Side-chain edits in a nanobody against a BLUF domain protein

The target was a BLUF domain-containing protein from an unclassified Methylophilus, possibly a single domain of it. The site spanned a helix, neighboring strands and a connecting loop.

Target sequence: MKFVLYTSALDQSKYDPSIVSDIIRHARKQNVKHSITGVLLFDGSTFTQYIEGQADGVDRLMEKILLDERHNRVFIITVGATQTRLYDKWELGYIDLTSQASDPKNIISKKDLNVKAFHKLIDRFVVG

Starting nanobody sequence: QVQLVESGGGSVQAGGSLRLSCAASGNTGDIQLYGWFRQAPGKEREGVAALTPLLGLTYYADSVKGRFTVSLDNAKNTVYLQMNSLKPEDTALYYCAADDFADLGRPIPLLEADYWGQGTQVTVSA

Here is the predicted structure of the unmutated complex.
Amino acid sequence: MKFVLYTSALDQSKYDPSIVSDIIRHARKQNVKHSITGVLLFDGSTFTQYIEGQADGVDRLMEKILLDERHNRVFIITVGATQTRLYDKWELGYIDLTSQASDPKNIISKKDLNVKAFHKLIDRFVVG
Amino acid sequence: QVQLVESGGGSVQAGGSLRLSCAASGNTGDIQLYGWFRQAPGKEREGVAALTPLLGLTYYADSVKGRFTVSLDNAKNTVYLQMNSLKPEDTALYYCAADDFADLGRPIPLLEADYWGQGTQVTVSA
Repeated sequence: MKFVLYTSALDQSKYDPSIVSDIIRHARKQNVKHSITGVLLFDGSTFTQYIEGQADGVDRLMEKILLDERHNRVFIITVGATQTRLYDKWELGYIDLTSQASDPKNIISKKDLNVKAFHKLIDRFVVG
Repeated sequence: QVQLVESGGGSVQAGGSLRLSCAASGNTGDIQLYGWFRQAPGKEREGVAALTPLLGLTYYADSVKGRFTVSLDNAKNTVYLQMNSLKPEDTALYYCAADDFADLGRPIPLLEADYWGQGTQVTVSA
């Protein structure tokens, strides 16, 4: 199986909590369609996502994400192979750091983020 | 700062082939996307092909799909555009482009990239 860890930005010009929930709902539908599981962190401005699945499903989903005008400032952190799914019970697990941490934007450092650090970070928070 | 220098343009008869090269230099480690664009006289610039270095995904405009191939030589930091079965309508100034983000937004043709080369002319005669 294949995984991708990437970030993207929320368009701050029209931020509204219902916009984030709509984004999550749409992402879950796409994940079901492509047999993808994963988790998403939101820090108030940036989404950080880990997705996993069969290579062709992951590649098709990433192609749609990169071509979709709703996704902004997509940055691929790392891509790799995995033998098993880490988040197989989630079409997309969601962690809102703005509700679970006092300084959510200081929790994630994009410069030093890797897959191990990301999974360790996920364990600190409640997944919805 | 990234610099892009295209080469390999020229004149060829319809049905012929050319290979364009784009040498990237400077801080290339953060590049998320390479693209080839073209602009014919009196027309808008359009995207031709794109490649994501880390994912290895490639994209092509419908007008060139099956005839053009984009590739990357990481050791040389050089992006190639192999153009086969060339047609007179492929005549244009071809630009290499690079971006610090991987998203194309809309279908390939109108992405505004962070870095641009000066372009190399391709002329295909009937």

All structures and binding outcomes here came from computation, not experiment. Numbering runs sequentially along each chain, without an antibody scheme. Every edit was made in the nanobody, and each mutant was compared with the baseline, the best design so far.

The first mutant combined p.Leu54Gly in CDR2 with p.Ala102Pro in CDR3. Leu54 had touched target Ile76, and Ala102 had shared a backbone hydrogen bond with target Val74. Predicted binding was greatly reduced, and no reliable complex emerged. Proline lacks an amide hydrogen and glycine a side chain, so either could have removed an anchor.

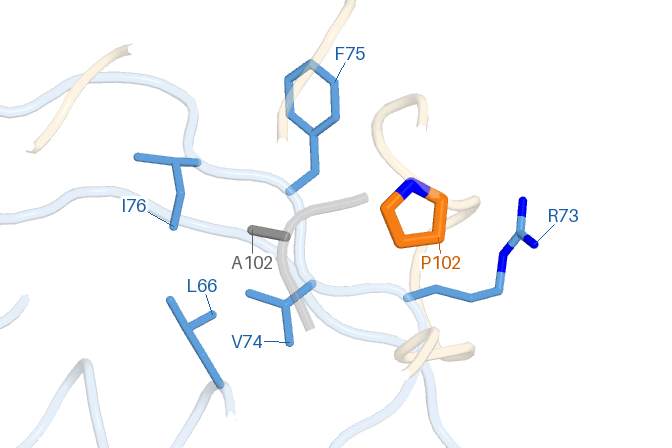
Edit p.Ala102Pro overlaid on the baseline pose near target Val74, with the old side chain gray, the new one orange and target residues blue. Dashes in these pictures mark polar contacts in a single prediction; only those that persist from model to model count as bonds in the text.

Next came p.Leu54His and p.Leu55Lys. Both leucines had rested on target Ile76, with Leu55 also reaching Met62 and Val79. This mutant was predicted to bind far more weakly. Its placement was uncertain, but polar or charged groups probably suited that hydrophobic patch poorly.

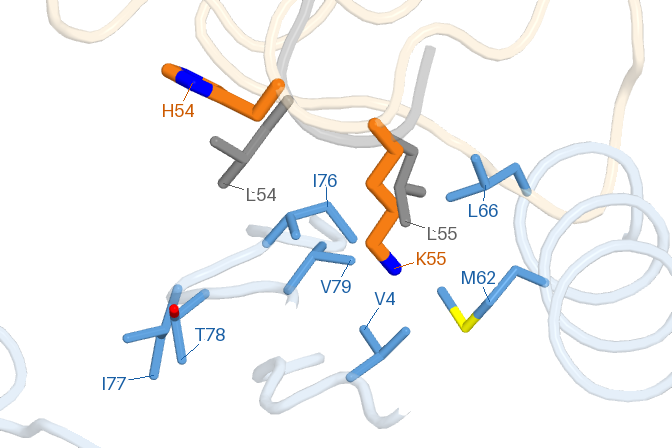
Edits p.Leu54His and p.Leu55Lys overlaid on the baseline pose near target Met62, Ile76 and Val79.

The edits p.Leu54Ile and p.Gly105Thr replaced a leucine lying against target Ile76 and a CDR3 glycine hydrogen-bonded to the backbone of target Leu66. Predicted binding was essentially unchanged, and the baseline stayed. Ile54 touched target Ile76 and Val79, while Thr105 lost the bond and grazed target Glu69. A small gain may have offset a small loss.

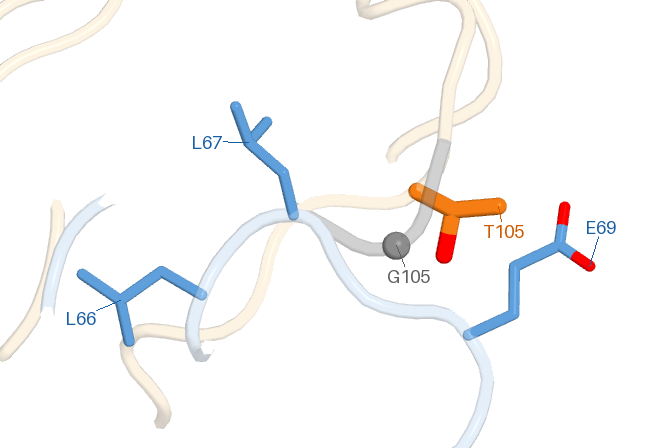
Edit p.Gly105Thr beside target Leu66, Leu67 and Glu69.

Another mutant paired p.Leu55Phe, on the target's Met62, Ile76 and Val79 patch, with p.Gly105Trp, at the bond to target Leu66. Predicted binding was sharply reduced. Phe55 added target Val4 to its contacts, whereas Trp105 lost the bond and only brushed target Leu67. Either ring may have been too bulky.

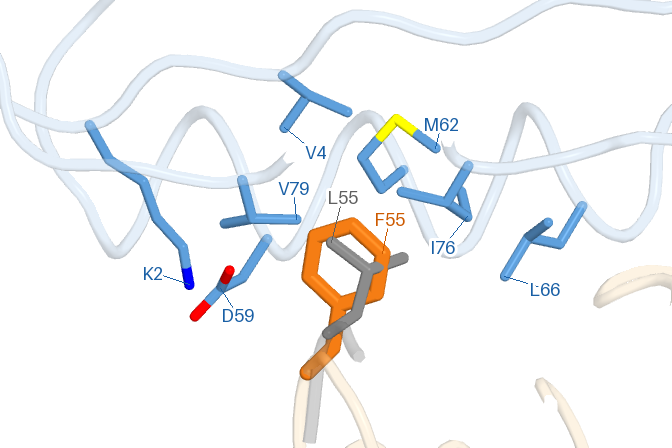
Edit p.Leu55Phe among target Val4, Met62, Ile76 and Val79.

In CDR3, p.Ala102Ile accompanied p.Asp103Asn. Ala102 had bonded to the target's Val74 backbone, while Asp103 had lain along target Asn72 to Val74, bonding to the Arg73 and Val74 backbones. Predicted binding was improved, and both edits entered the baseline. Ile102 kept its bond and packed against target Leu66, Val74 and Ile76; Asn103 held only target Arg73. Extra hydrophobic burial plausibly outweighed the losses, including binder Leu104's backbone bond to target Leu66, though neither edit was tested alone.

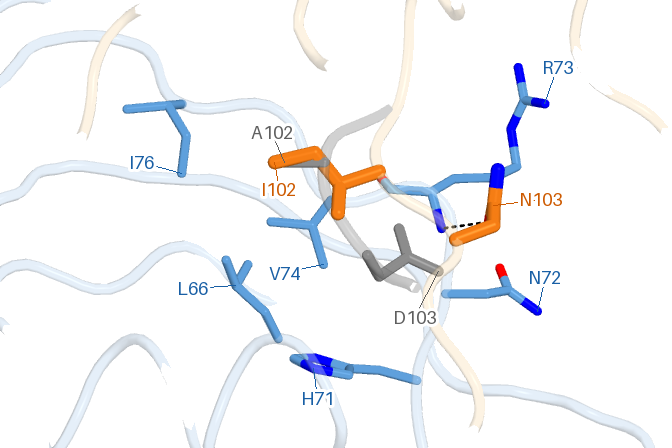
Edits p.Ala102Ile and p.Asp103Asn beside target Leu66, Arg73, Val74 and Ile76.

The edit p.Leu55Ala was then joined by the reversal p.Asn103Asp. Leu55 had covered target Val4, Met62, Ile76 and Val79, and Asn103 had bonded to the target's Arg73 backbone. The mutant was predicted to bind much more weakly. Asp103 gained a salt bridge to target Arg73, but Ala55 scarcely reached the patch, suggesting that the charge pair could not repay the lost packing.

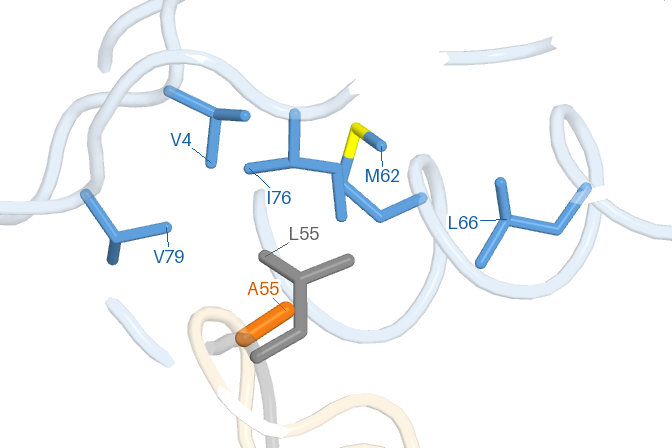
Edit p.Leu55Ala facing target Val4, Met62, Ile76 and Val79.

With p.Leu54Phe and p.Phe101Thr, the residues replaced had touched target Ile76 and, from CDR3, target Arg73 and Phe75. Predicted binding was reduced. Phe54 still met Ile76, but Thr101 retained only Arg73, and binder Leu55 lost target Val79. Losing the contact between aromatic rings probably contributed.

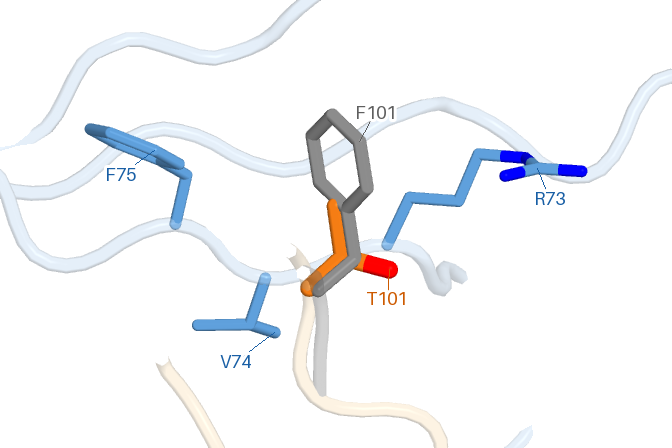
Edit p.Phe101Thr beside target Arg73 and Phe75.

The next mutant carried p.Leu104Phe and p.Leu110Arg in CDR3. Leu104 had leaned on target Leu66 and Leu67, while Leu110 had made no lasting contact. The mutant was predicted to bind more tightly and became the baseline. Phe104 spread over target Leu67, Asp68 and Glu69, its backbone bonding to target Asn72; Arg110 stayed off the interface. Binder Asn103 also bonded to Asn72, and binder Asp30 and Tyr59 met target Phe75 and Glu63, respectively, although binder Ile102 lost its packing against target Val74 and Ile76. The ring may have seated CDR3 better against the target loop, but an indirect contribution from Arg110 could not be excluded.

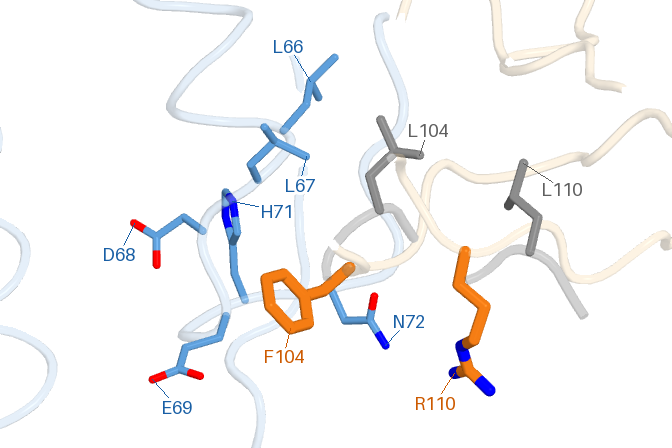
Edits p.Leu104Phe and p.Leu110Arg with target Leu67, Asp68, Glu69 and Asn72.

The reversal p.Ile102Ala came with p.Gly105Tyr. Ile102 had touched target Leu66 and bonded to the Arg73 and Val74 backbones, while Gly105 had skimmed target Leu67. Predicted binding was reduced. Ala102 touched target Val74 and Ile76 and kept the Val74 bond, but lost Leu66 and Arg73; Tyr105 merely grazed the target loop. Binder Asn103 also lost its bond to target Asn72, suggesting a shift in CDR3.

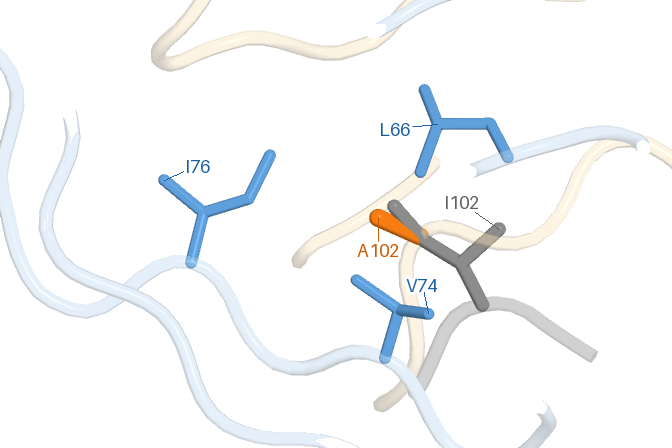
Edit p.Ile102Ala near target Leu66, Val74 and Ile76.

The pair p.Phe101Arg and p.Gly105Tyr replaced the ring on target Arg73 and Phe75 and the glycine near target Leu67. Predicted binding was greatly reduced. Arg101 kept both contacts but brought its positive charge close to Arg73, and Tyr105 found no stable partner. Repulsion and unproductive bulk were both plausible causes.

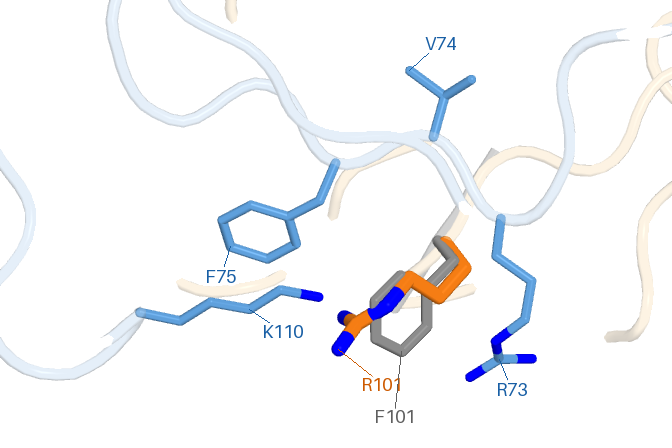
Edit p.Phe101Arg near target Arg73, Phe75 and Lys110.

Another mutant joined p.Phe101Arg to p.Ile102Ala, changing the neighbors that had packed against target Arg73, Phe75 and Leu66. It was predicted to bind more weakly. Arg101 again sat near the like charge of Arg73, now without touching Phe75, and Ala102 lost Leu66. New bonds from binder Asn103 to the target's His71 and Val74 backbones apparently did not compensate.

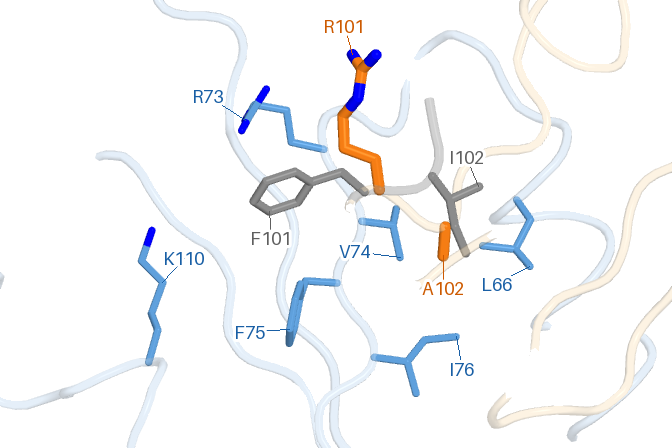
Edits p.Phe101Arg and p.Ile102Ala with target Leu66, Arg73, Val74 and Phe75.

The edits p.Leu55Tyr and p.Pro109Trp altered the leucine on the target's hydrophobic patch and a CDR3 proline resting on target Leu67. Predicted binding was strongly reduced. Tyr55 added target Val4 and a hydrogen bond to target Asp59, but Trp109 made no steady contact, and binder Leu57 and Tyr59 lost target Met62 and Glu63, respectively. The larger residues may have displaced their neighbors.

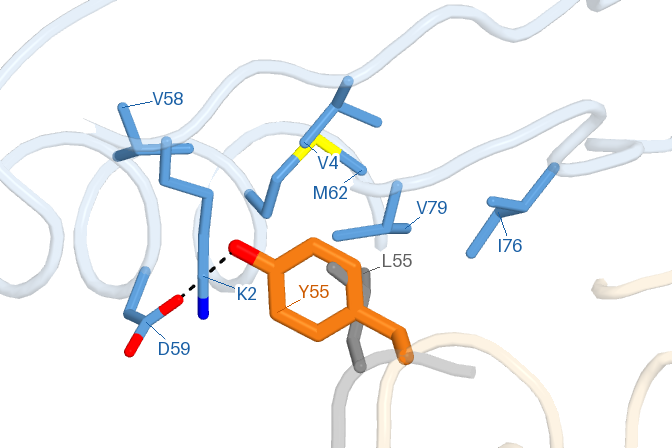
Edit p.Leu55Tyr among target Val4, Asp59, Met62 and Val79.

Then came p.Ile102Tyr and p.Asn103Trp. Ile102 had rested on target Leu66 and bonded to the Arg73 and Val74 backbones, while Asn103 had bonded to target Asn72 and Arg73. Predicted binding was greatly reduced, and the nanobody could not be placed reliably. No contacts were available to explain this, but adjacent large rings may have crowded the backbone pairing.

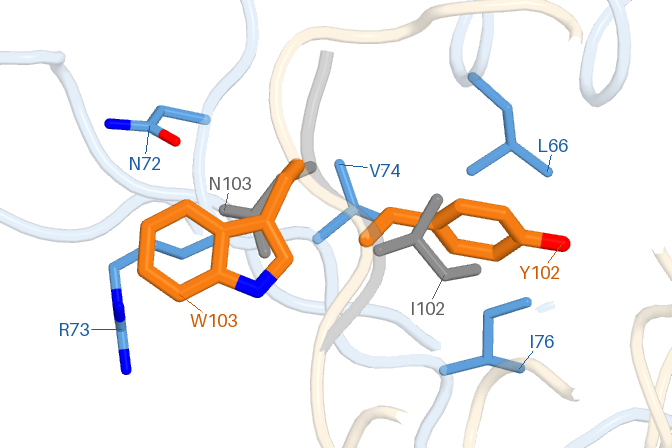
Edits p.Ile102Tyr and p.Asn103Trp overlaid on the baseline pose near target Leu66, Asn72, Arg73 and Val74.

The edit p.Leu55Tyr, on the target's Met62, Ile76 and Val79 patch, was also combined with p.Phe104Tyr, whose original ring had covered target Leu67 to Glu69. This mutant was predicted to bind far more weakly. Tyr55 again bonded to target Asp59. Tyr104 kept its backbone bond to target Asn72 but packed only against Glu69, and binder Arg106 lost its bond to the target's Leu67 backbone. Either tyrosine may have fitted poorly, though the recurring losses pointed toward position 55.

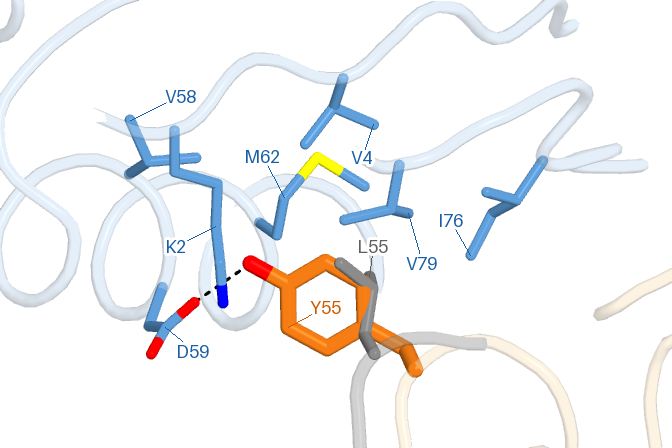
Edit p.Leu55Tyr beside target Asp59, Met62, Ile76 and Val79.

With p.Leu55Ser and p.Pro109Glu, the residues replaced had touched that same patch and target Leu67, respectively. Predicted binding was sharply reduced. Ser55 only skimmed the surface, Glu109 found no lasting partner, and binder Tyr59 lost target Glu63 and Leu67. Polar side chains probably could not replace the hydrophobic packing.

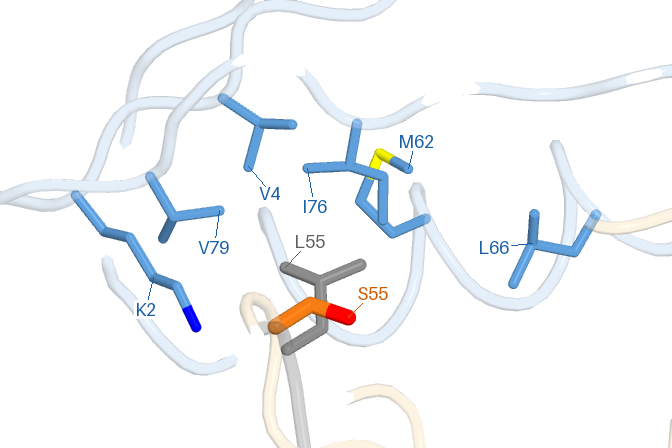
Edit p.Leu55Ser facing target Met62, Ile76 and Val79.

The best design overall carried p.Ala102Ile, p.Asp103Asn, p.Leu104Phe and p.Leu110Arg. It was predicted to bind far more tightly than the starting nanobody, with a confidently modelled interface.

Final nanobody sequence: QVQLVESGGGSVQAGGSLRLSCAASGNTGDIQLYGWFRQAPGKEREGVAALTPLLGLTYYADSVKGRFTVSLDNAKNTVYLQMNSLKPEDTALYYCAADDFINFGRPIPRLEADYWGQGTQVTVSA

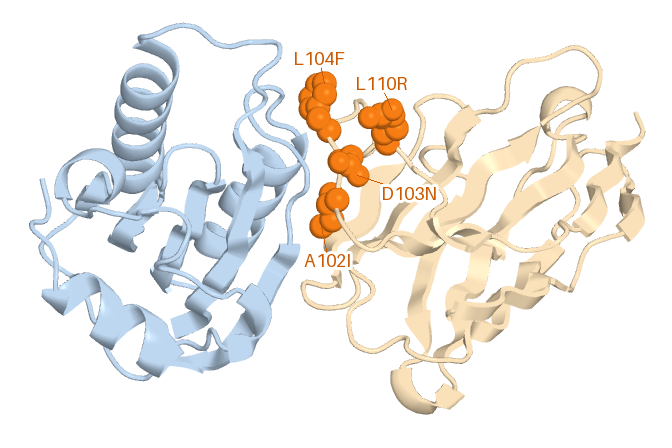
The final complex, with the target pale blue, the nanobody pale orange and the side chains that differ from the start as orange spheres.

Against this target, the predictions favored aliphatic CDR2 side chains on target Met62, Ile76 and Val79: leucine, or perhaps isoleucine, at binder position 54, and leucine at 55. In CDR3, they favored an aromatic Phe101 against target Arg73 and Phe75, a branched Ile102 touching target Leu66 while pairing with the target backbone, a neutral, hydrogen-bonding Asn103, and Phe104 across target Leu67 to Glu69. Binder Gln32, Leu57, Tyr59 and Pro109 supplied supporting contacts. Because edits came in pairs, each preference remained an inference, but the predictions argued against small, polar or aromatic residues at 55, positive charge at 101, replacing Pro109, and large rings at 102, 103 or 105.